# Designing a minibinder against an SRPBCC family protein

The target is an SRPBCC family protein from Actinomycetota.

Target sequence: MPSSTFERDIQVGSPADRCWAVLTDVERVAGWVTIADEVREHEYLAKYTVVLADQFGPFSVYADIDVDVTDVEEHRFIRFTGKGKDRKGGSSIRVEATMALEEQPSGTTIAVSGKYSVLGTIATMGSSTVRQKADGILDEFFTAASEELAAA

Starting binder sequence: NLSKKEKGDLLEKYMRELHSLMEYFAEEGDEEIANRVKEAFDKALEKYFRGEDLEDIVEDVKEALEEFRGLL

Modelled complex:
């Protein structure tokens, strides 16, 4: 099954500990992303459920993504996997991602990288449509992060 | 006398059923039939994005479902 990769970074003016505090507030971060309908924290920096809700053409997609944090170093990085299925069935979503912070005298570089794959009805609509949606999520995230973390 | 929302819900339901049939025939090794189902699925998507009347698209997909279910 083919997967798509993503990699994006930005520079912000805030120090790494402030970036960490904001970016690990998962409910806050989910509020930045339009399709993130609900977040449930089962265990801080370990396990979450994120409900994605969106319209893909004629399809209303509600997907419960089980998020497992697989590696963490406070103020430096977090790595996680997400797995889920569309509630109406027929589609599945997987993601692996790393969020890394590198502090410099002038601020912090926030880098997000990883890969995702989508199977089933949603994937049949085409890889470019799925890619556009994924890019939109990253755009929303980084726009909000830049705004909230711009000032030192 | 279905509402626009009800027609949209029916279209989604039938499109998901059509996709399930496509997967079924592909898994059974009936590649020619699976491709015909995919063609019907893709046509319905094309009509949807062109903004054609939802009731017409629903009827097209319903007819396709009836045809391909008859080949089970």
């Amino acid at each position: 099954m083919p997967s798509s990769t993503f990699e994006r970074d930005i520079q912000v003016g805030s120090p790494a500990d402030r970036c960490w505090a904001v970016l690990t507030d998962v409910e806050r971060v989910a509020g930045w992303v339009t399709i993130a309908d609900e977040v449930r924290e089962h265990e801080y920096l370990a396990k979450y459920t994120v409900v994605l809700a969106d319209q893909f053409g004629p399809f209303s997609v509600y997907a419960d993504i089980d998020v497992d944090v697989t590696d963490v170093e406070e103020h430096r990085f977090i790595r996680f996997t997400g797995k889920g299925k569309d509630r109406k069935g027929g589609s599945s979503i997987r993601v692996e991602a790393t969020m890394a912070l590198e502090e410099q005298p002038s601020g912090t570089t926030i880098a997000v990288s990883g890969k995702y794959s989508v199977l089933g009805t949603i994937a049949t609509m085409g890889s470019s449509t799925v890619r556009q949606k994924a890019d939109g999520i990253l755009d929303e995230f980084f726009t909000a992060a830049s705004e909230e973390l711009a000032a030192a | 006398n279905l509402s626009k929302k009800e027609k949209g819900d029916l279209l989604e339901k039938y499109m998901r059923e059509l996709h399930s049939l496509m997967e079924y025939f592909a898994e059974e090794g009936d590649e020619e039939i699976a491709n015909r189902v995919k063609e019907a699925f893709d046509k319905a998507l094309e009509k949807y994005f062109r903004g054609e009347d939802l009731e017409d698209i629903v009827e097209d997909v319903k007819e396709a479902l009836e045809e391909f279910r008859g080949l089970l």

All structures and effects on binding described here are computed predictions, not laboratory measurements.

## Candidate 1

R16A + E23D + F49W alters two binder helices. In helix 1, R16 lies against target F59 and K88, hydrogen-bonds to the S60 and G89 backbones, and forms a salt bridge with D86, while binder E23 grazes target G120. In helix 2, F49 touches target G57 and M125.

The binder's predicted hold is far weaker, and no reliable pose emerges. Losing arginine's polar network is a plausible cause, though the substitutions are not separated.

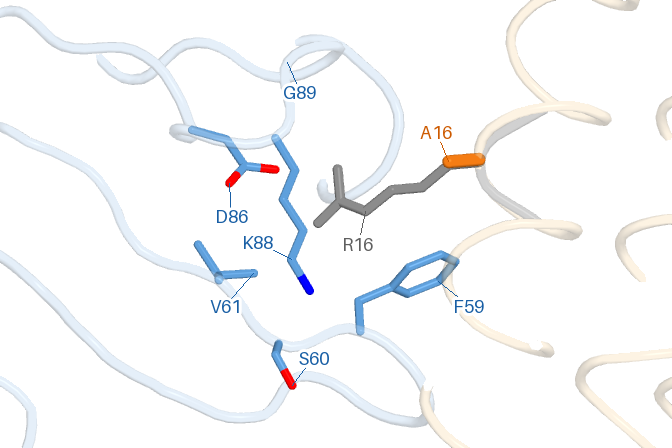
R16A is overlaid on the earlier pose, with the old side chain gray, the new one orange, and target residues including F59, S60, D86, K88 and G89 blue. Throughout, dashed lines are the polar contacts of just the one model drawn; the text counts only contacts that most of the models share.

## Candidate 2

E12Q + R16T + H19Y changes the arginine and its neighbors along helix 1. Binder E12 touches target F59, S60 and K88, hydrogen-bonding to the S60 backbone and pairing with K88's charge. Binder H19 touches target G120 and hydrogen-bonds to T121 and T124.

The computed effect on binding is unfavorable. Q12 keeps its backbone bond, but T16 only brushes the target, and Y19 packs without histidine's hydrogen bonds. Both salt bridges disappear, so lost polar contacts probably explain the decline.

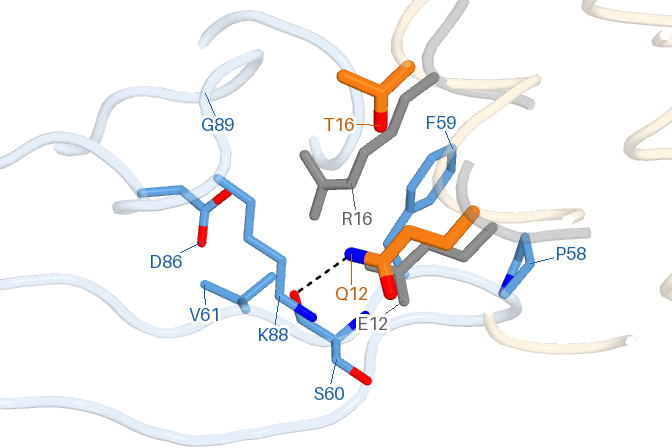
E12Q + R16T is shown with target F59, S60, D86, K88 and G89.

## Candidate 3

Y48F removes a hydroxyl in helix 2. Binder Y48 rests on target loop residues G57 and P58 and hydrogen-bonds to the G57 backbone.

Predicted binding shows no clear shift. F48 keeps the packing without the bond, suggesting that the ring matters more than the hydroxyl. The starting sequence remains the working design.

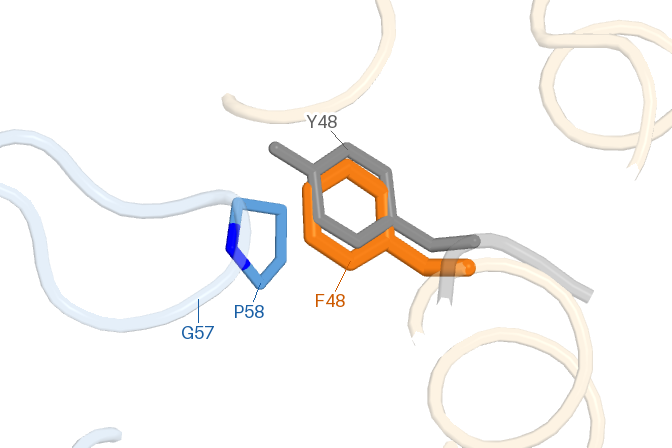
Y48F is shown beside target G57 and P58.

## Candidate 4

L11S + R16A + F41L shrinks three binder side chains: the arginine, helix 1's L11 against target P58, and helix 2's F41 against target F59 and T124.

This variant is predicted to bind far less tightly than the working design. Its placement is uncertain, plausibly because it gives up hydrophobic surface and polar anchoring together.

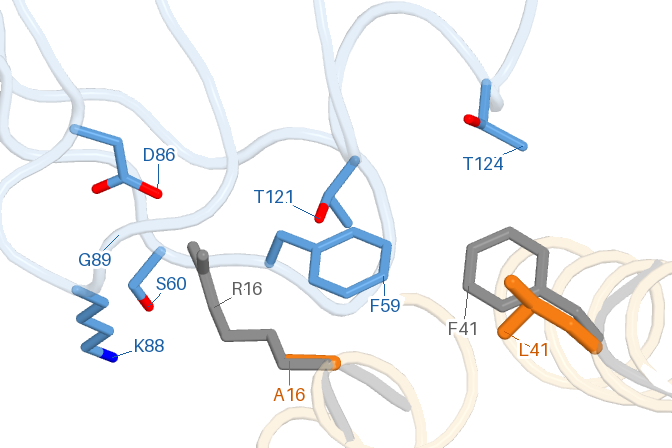
R16A + F41L is overlaid on the earlier pose near target F59, D86, K88 and T124.

## Candidate 5

E12L + R16M + F41H replaces the binder's charged partners for target K88 and D86, along with the phenyl ring beside target F59.

With these substitutions, modelled binding weakens sharply, leaving no dependable contacts to inspect. The chemistry seems inverted: nonpolar groups would face charges, while a polar histidine would face a hydrophobic ring.

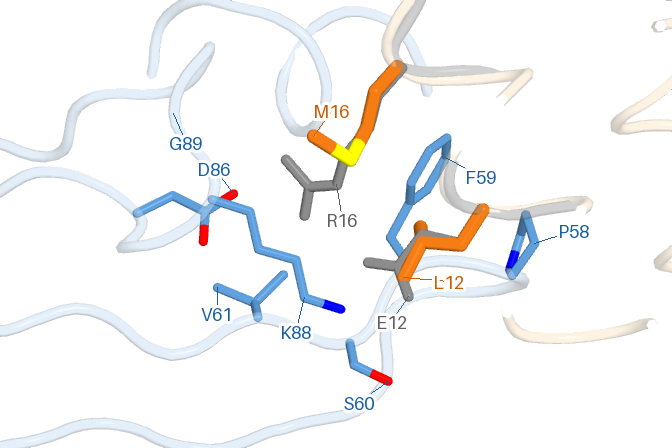
E12L + R16M is overlaid on the earlier pose near target F59, S60, D86 and K88.

## Candidate 6

L11F + L45R + Y48Q + F49L reworks the binder patch covering target G57, P58 and M125. Within it, L45 of helix 2 touches both P58 and M125.

The binder ends up far worse in the prediction, without a settled pose. Putting arginine and glutamine into a largely nonpolar contact is a likely reason.

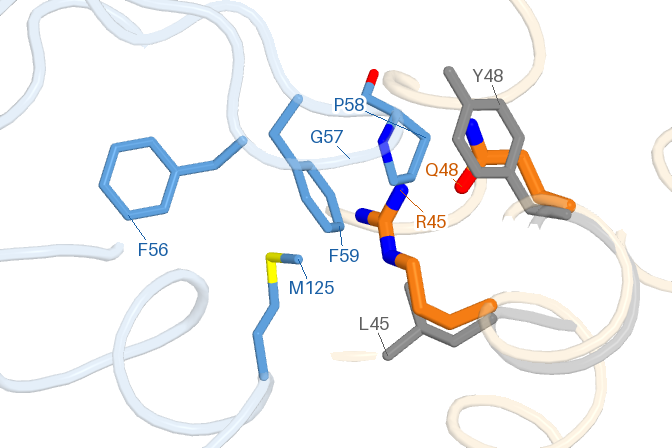
L45R + Y48Q is overlaid on the earlier pose near target G57, P58, F59 and M125.

## Candidate 7

Y48L exchanges the binder's ring over target G57 and P58 for a branched aliphatic side chain.

The predicted grip is much weaker, and the binder cannot be placed reliably. Since phenylalanine is tolerated here, hydrophobicity alone seems insufficient. A flat aromatic face probably suits the proline ring and exposed glycine backbone better.

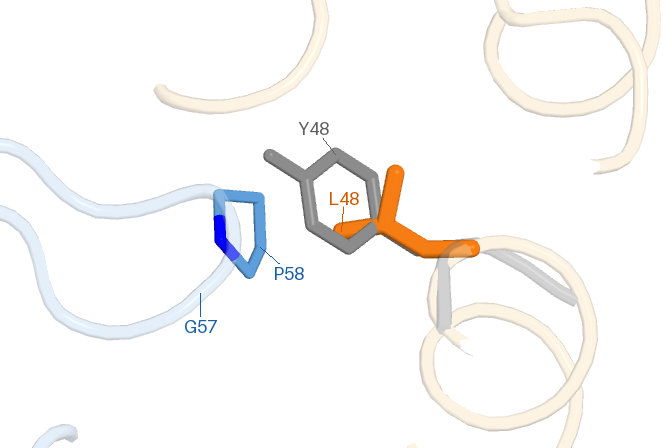
Y48L is overlaid on the earlier pose beside target G57 and P58.

## Candidate 8

L11I + E12G + L45V changes both binder leucines touching target P58 and removes the carboxylate paired with target K88.

The expected effect on binding is strongly unfavorable, with no trustworthy pose. Glycine offers no side-chain bonds, and both it and the beta-branched replacements favor helices less, so contacts and helix stability may both suffer.

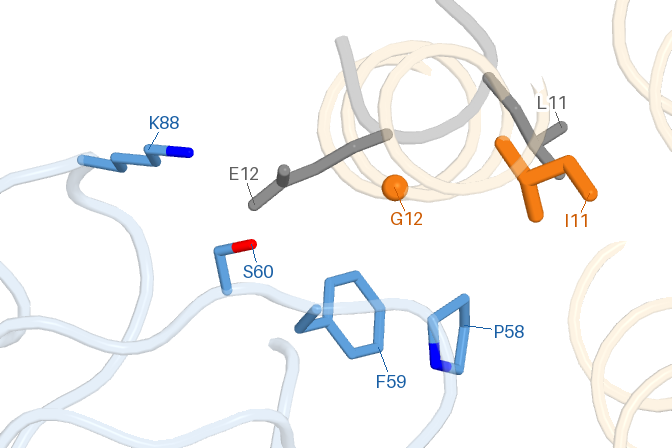
L11I + E12G is shown with target P58, F59, S60 and K88.

## Candidate 9

R16Y + M22W + F41Y + L45I alters the arginine, two helix 2 residues covering target P58, F59, T124 and M125, and helix 1's M22, which skims target T124.

Predicted binding moves downward. Binder W22 now packs against target T124, Y41 hydrogen-bonds to it, and I45 keeps leucine's partners. However, Y16 touches target F59, G89 and T121 without arginine's polar bonds, and binder H19 loses its G120 contact and T124 bond. These losses apparently outweigh the gains.

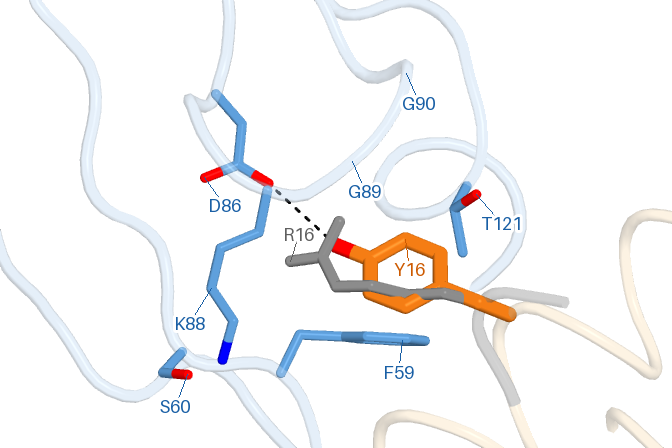
R16Y is shown with target F59, D86, G89 and T121.

## Candidate 10

R16E + F41H + L45F reverses the binder's charge facing target D86, makes the ring beside F59 polar, and enlarges the residue touching P58 and M125.

This combination is expected to bind much less tightly, and it yields no credible pose. Repulsion between binder E16 and target D86 could contribute, as could disturbed packing along helix 2.

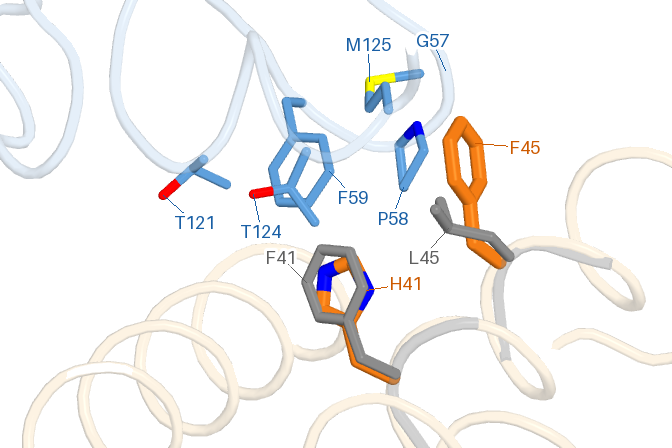
F41H + L45F is overlaid on the earlier pose near target P58, F59, T124 and M125.

## Candidate 11

E12D shortens by one carbon the binder's acidic side chain that meets target F59, S60 and K88.

With E12D, predicted binding improves, and this becomes the working design. D12 retains the F59 contact, S60 backbone bond and K88 salt bridge, although it packs less widely and binder H19 loses its bond to target T124. The contacts do not explain the gain; perhaps a shorter side chain sacrifices less flexibility to make the same bonds.

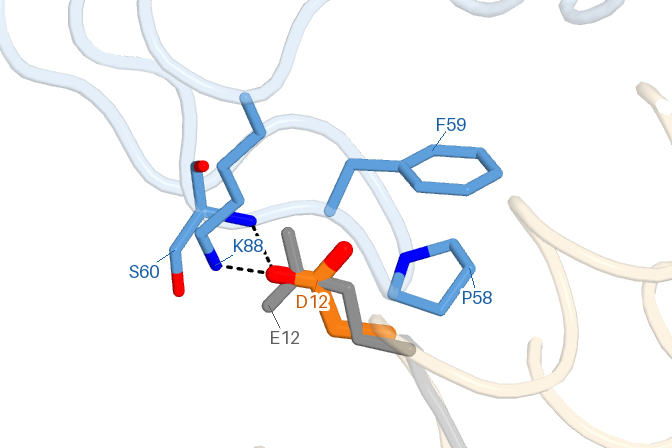
E12D is shown with target P58, F59, S60 and K88.

## Candidate 12

D12V puts a nonpolar side chain where the binder's aspartate engages target S60 and K88.

The binder comes out far worse in modelled binding and has no dependable pose. Valine's side chain can form neither the hydrogen bond nor the salt bridge, which suggests that shortness helps only alongside suitable polar chemistry.

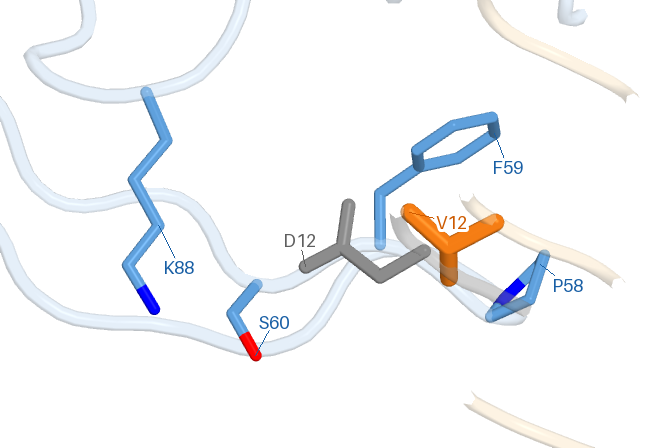
D12V is shown with target P58, F59, S60 and K88.

## Candidate 13

R16Y now appears alone. Binder R16 still bonds to target S60, D86 and G89, while sitting near the like charge of K88.

The computed hold is far weaker, and the pose is uncertain. Arginine's bonds seem to outweigh any repulsion from K88. Candidate 9 retains a pose with this same tyrosine, so the size of the penalty apparently depends on the surrounding sequence.

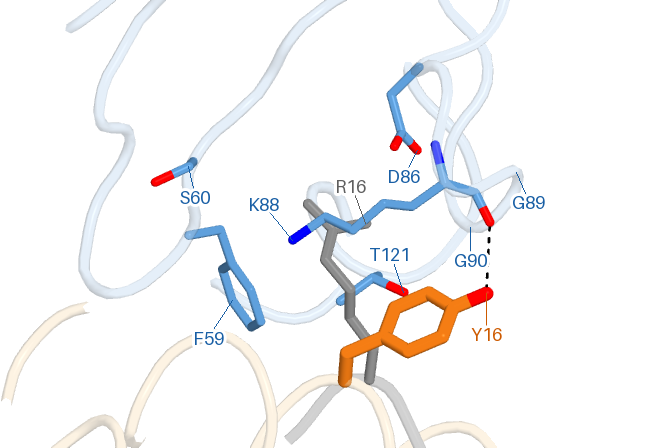
R16Y is shown with target F59, S60, D86, K88 and G89.

## Candidate 14

D12T + R16M + F41M + Y48F changes both of the binder's salt-bridging residues, its ring against target F59 and T124, and its hydrogen-bond donor to target G57.

The predicted effect is heavily unfavorable, with no reliable placement. Y48F alone is neutral in the starting design, so suspicion falls on the other substitutions, especially the lost charges.

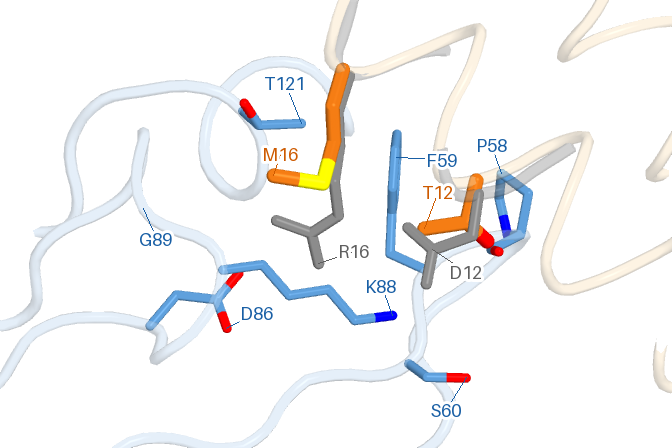
D12T + R16M is overlaid on the earlier pose near target F59, S60, D86 and K88.

## Candidate 15

L45R, previously part of candidate 6, replaces only the binder leucine facing target P58 and M125.

Computed binding drops steeply, and no convincing pose remains. This position probably needs a nonpolar side chain, since burying a charge without a partner is costly.

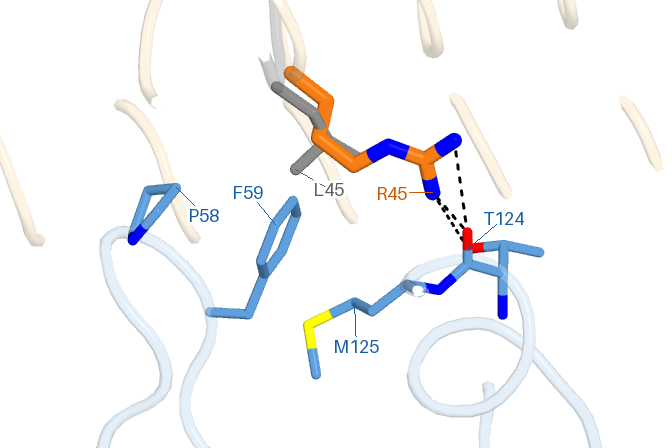
L45R is shown with target P58, F59, T124 and M125.

## Candidate 16

M15L + H19Y + E39A + F41Y spans both helices. In helix 1, M15 touches target F59, while H19 lies against target G120, T121 and T124 and bonds to T121. In helix 2, E39 makes no lasting contact and F41 meets target F59 and T124.

This variant is predicted to bind more tightly, and all four substitutions join the working design. L15 reaches target P58 as well as F59, and Y41 hydrogen-bonds to T124, though it loses its F59 packing. Y19 keeps histidine's packing without the bond, and A39 has no steady partner. Broader loop coverage and the new bond may help, but no single substitution can be credited. Both tyrosines also occur in weaker candidates, where losing R16 may obscure their effect.

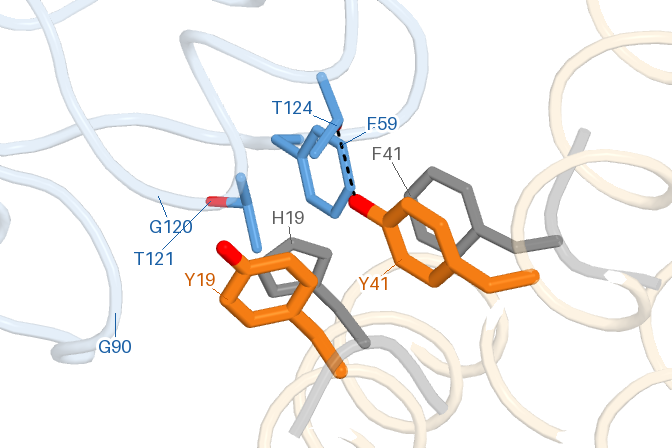
H19Y + F41Y is shown with target F59, G120, T121 and T124.

## Candidate 17

L11A + D12L + Y48D changes two binder residues resting on target P58, plus the acid paired with target K88.

With this set, predicted binding weakens greatly and the pose is unresolved. That fits the earlier single substitutions, where removing either the acid at binder position 12 or the ring at 48 is costly.

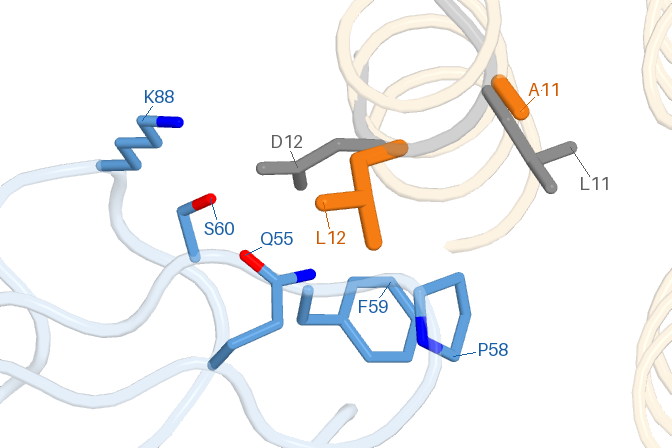
L11A + D12L is overlaid on the earlier pose near target P58, F59, S60 and K88.

## Candidate 18

G8M + D42L + Y48W alters helix 1's G8, which scarcely reaches target P58, and helix 2's D42, which has no steady contact. It also replaces the binder tyrosine lying over target G57 and P58.

The binder ends up with better predicted binding, and all three substitutions are kept. M8 packs against target P58, while W48 covers G57 and P58 without the backbone bond. L42 makes no lasting contact, and binder F49 slips off target G57. Fuller enclosure of the proline is a plausible reason, and replacing glycine may steady the helix, but the contributions are not separated.

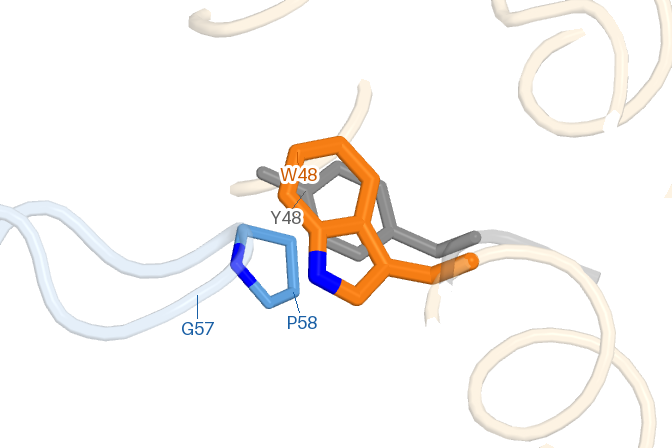
Y48W is shown beside target G57 and P58.

## The resulting design

Candidate 18 is the best overall, with predicted binding far better than at the start. It carries G8M + E12D + M15L + H19Y + E39A + F41Y + D42L + Y48W.

Final binder sequence: NLSKKEKMDLLDKYLRELYSLMEYFAEEGDEEIANRVKAAYLKALEKWFRGEDLEDIVEDVKEALEEFRGLL

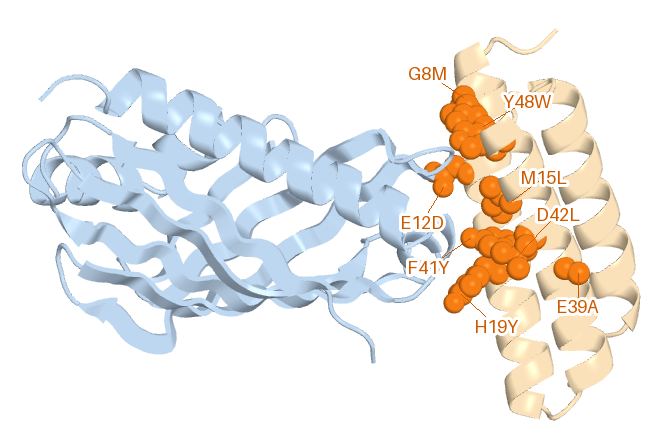
The whole final complex shows the target in pale blue, the binder in pale orange, and side chains that differ from the start as orange spheres.

## What this target wants from a binder

The predictions favor a pair of charged anchors on helix 1. Binder position 12 does best with aspartate, which engages target K88 and the S60 backbone. Position 16 does best with arginine, which engages target D86 and the S60 and G89 backbones. Every candidate that replaces this arginine fares worse.

Beside these anchors, the predictions favor a hydrophobic enclosure around target P58 and F59. Single substitutions support an aromatic ring at binder position 48 and a nonpolar residue, here leucine, at 45. Binder M8, L11 and L15 complete the enclosure. Along the target's helix, binder Y19 covers T121 and T124, Y41 hydrogen-bonds to T124, and F49 touches M125. Support for these six residues is less direct because they change only in combinations, and nothing shows that A39 or L42 helps individually.

The changes to avoid, according to the predictions, are making either anchor nonpolar, putting a charge at 45, and removing the ring at 48. The hydrogen bonds from binder positions 19 and 48 appear dispensable as long as aromatic packing remains.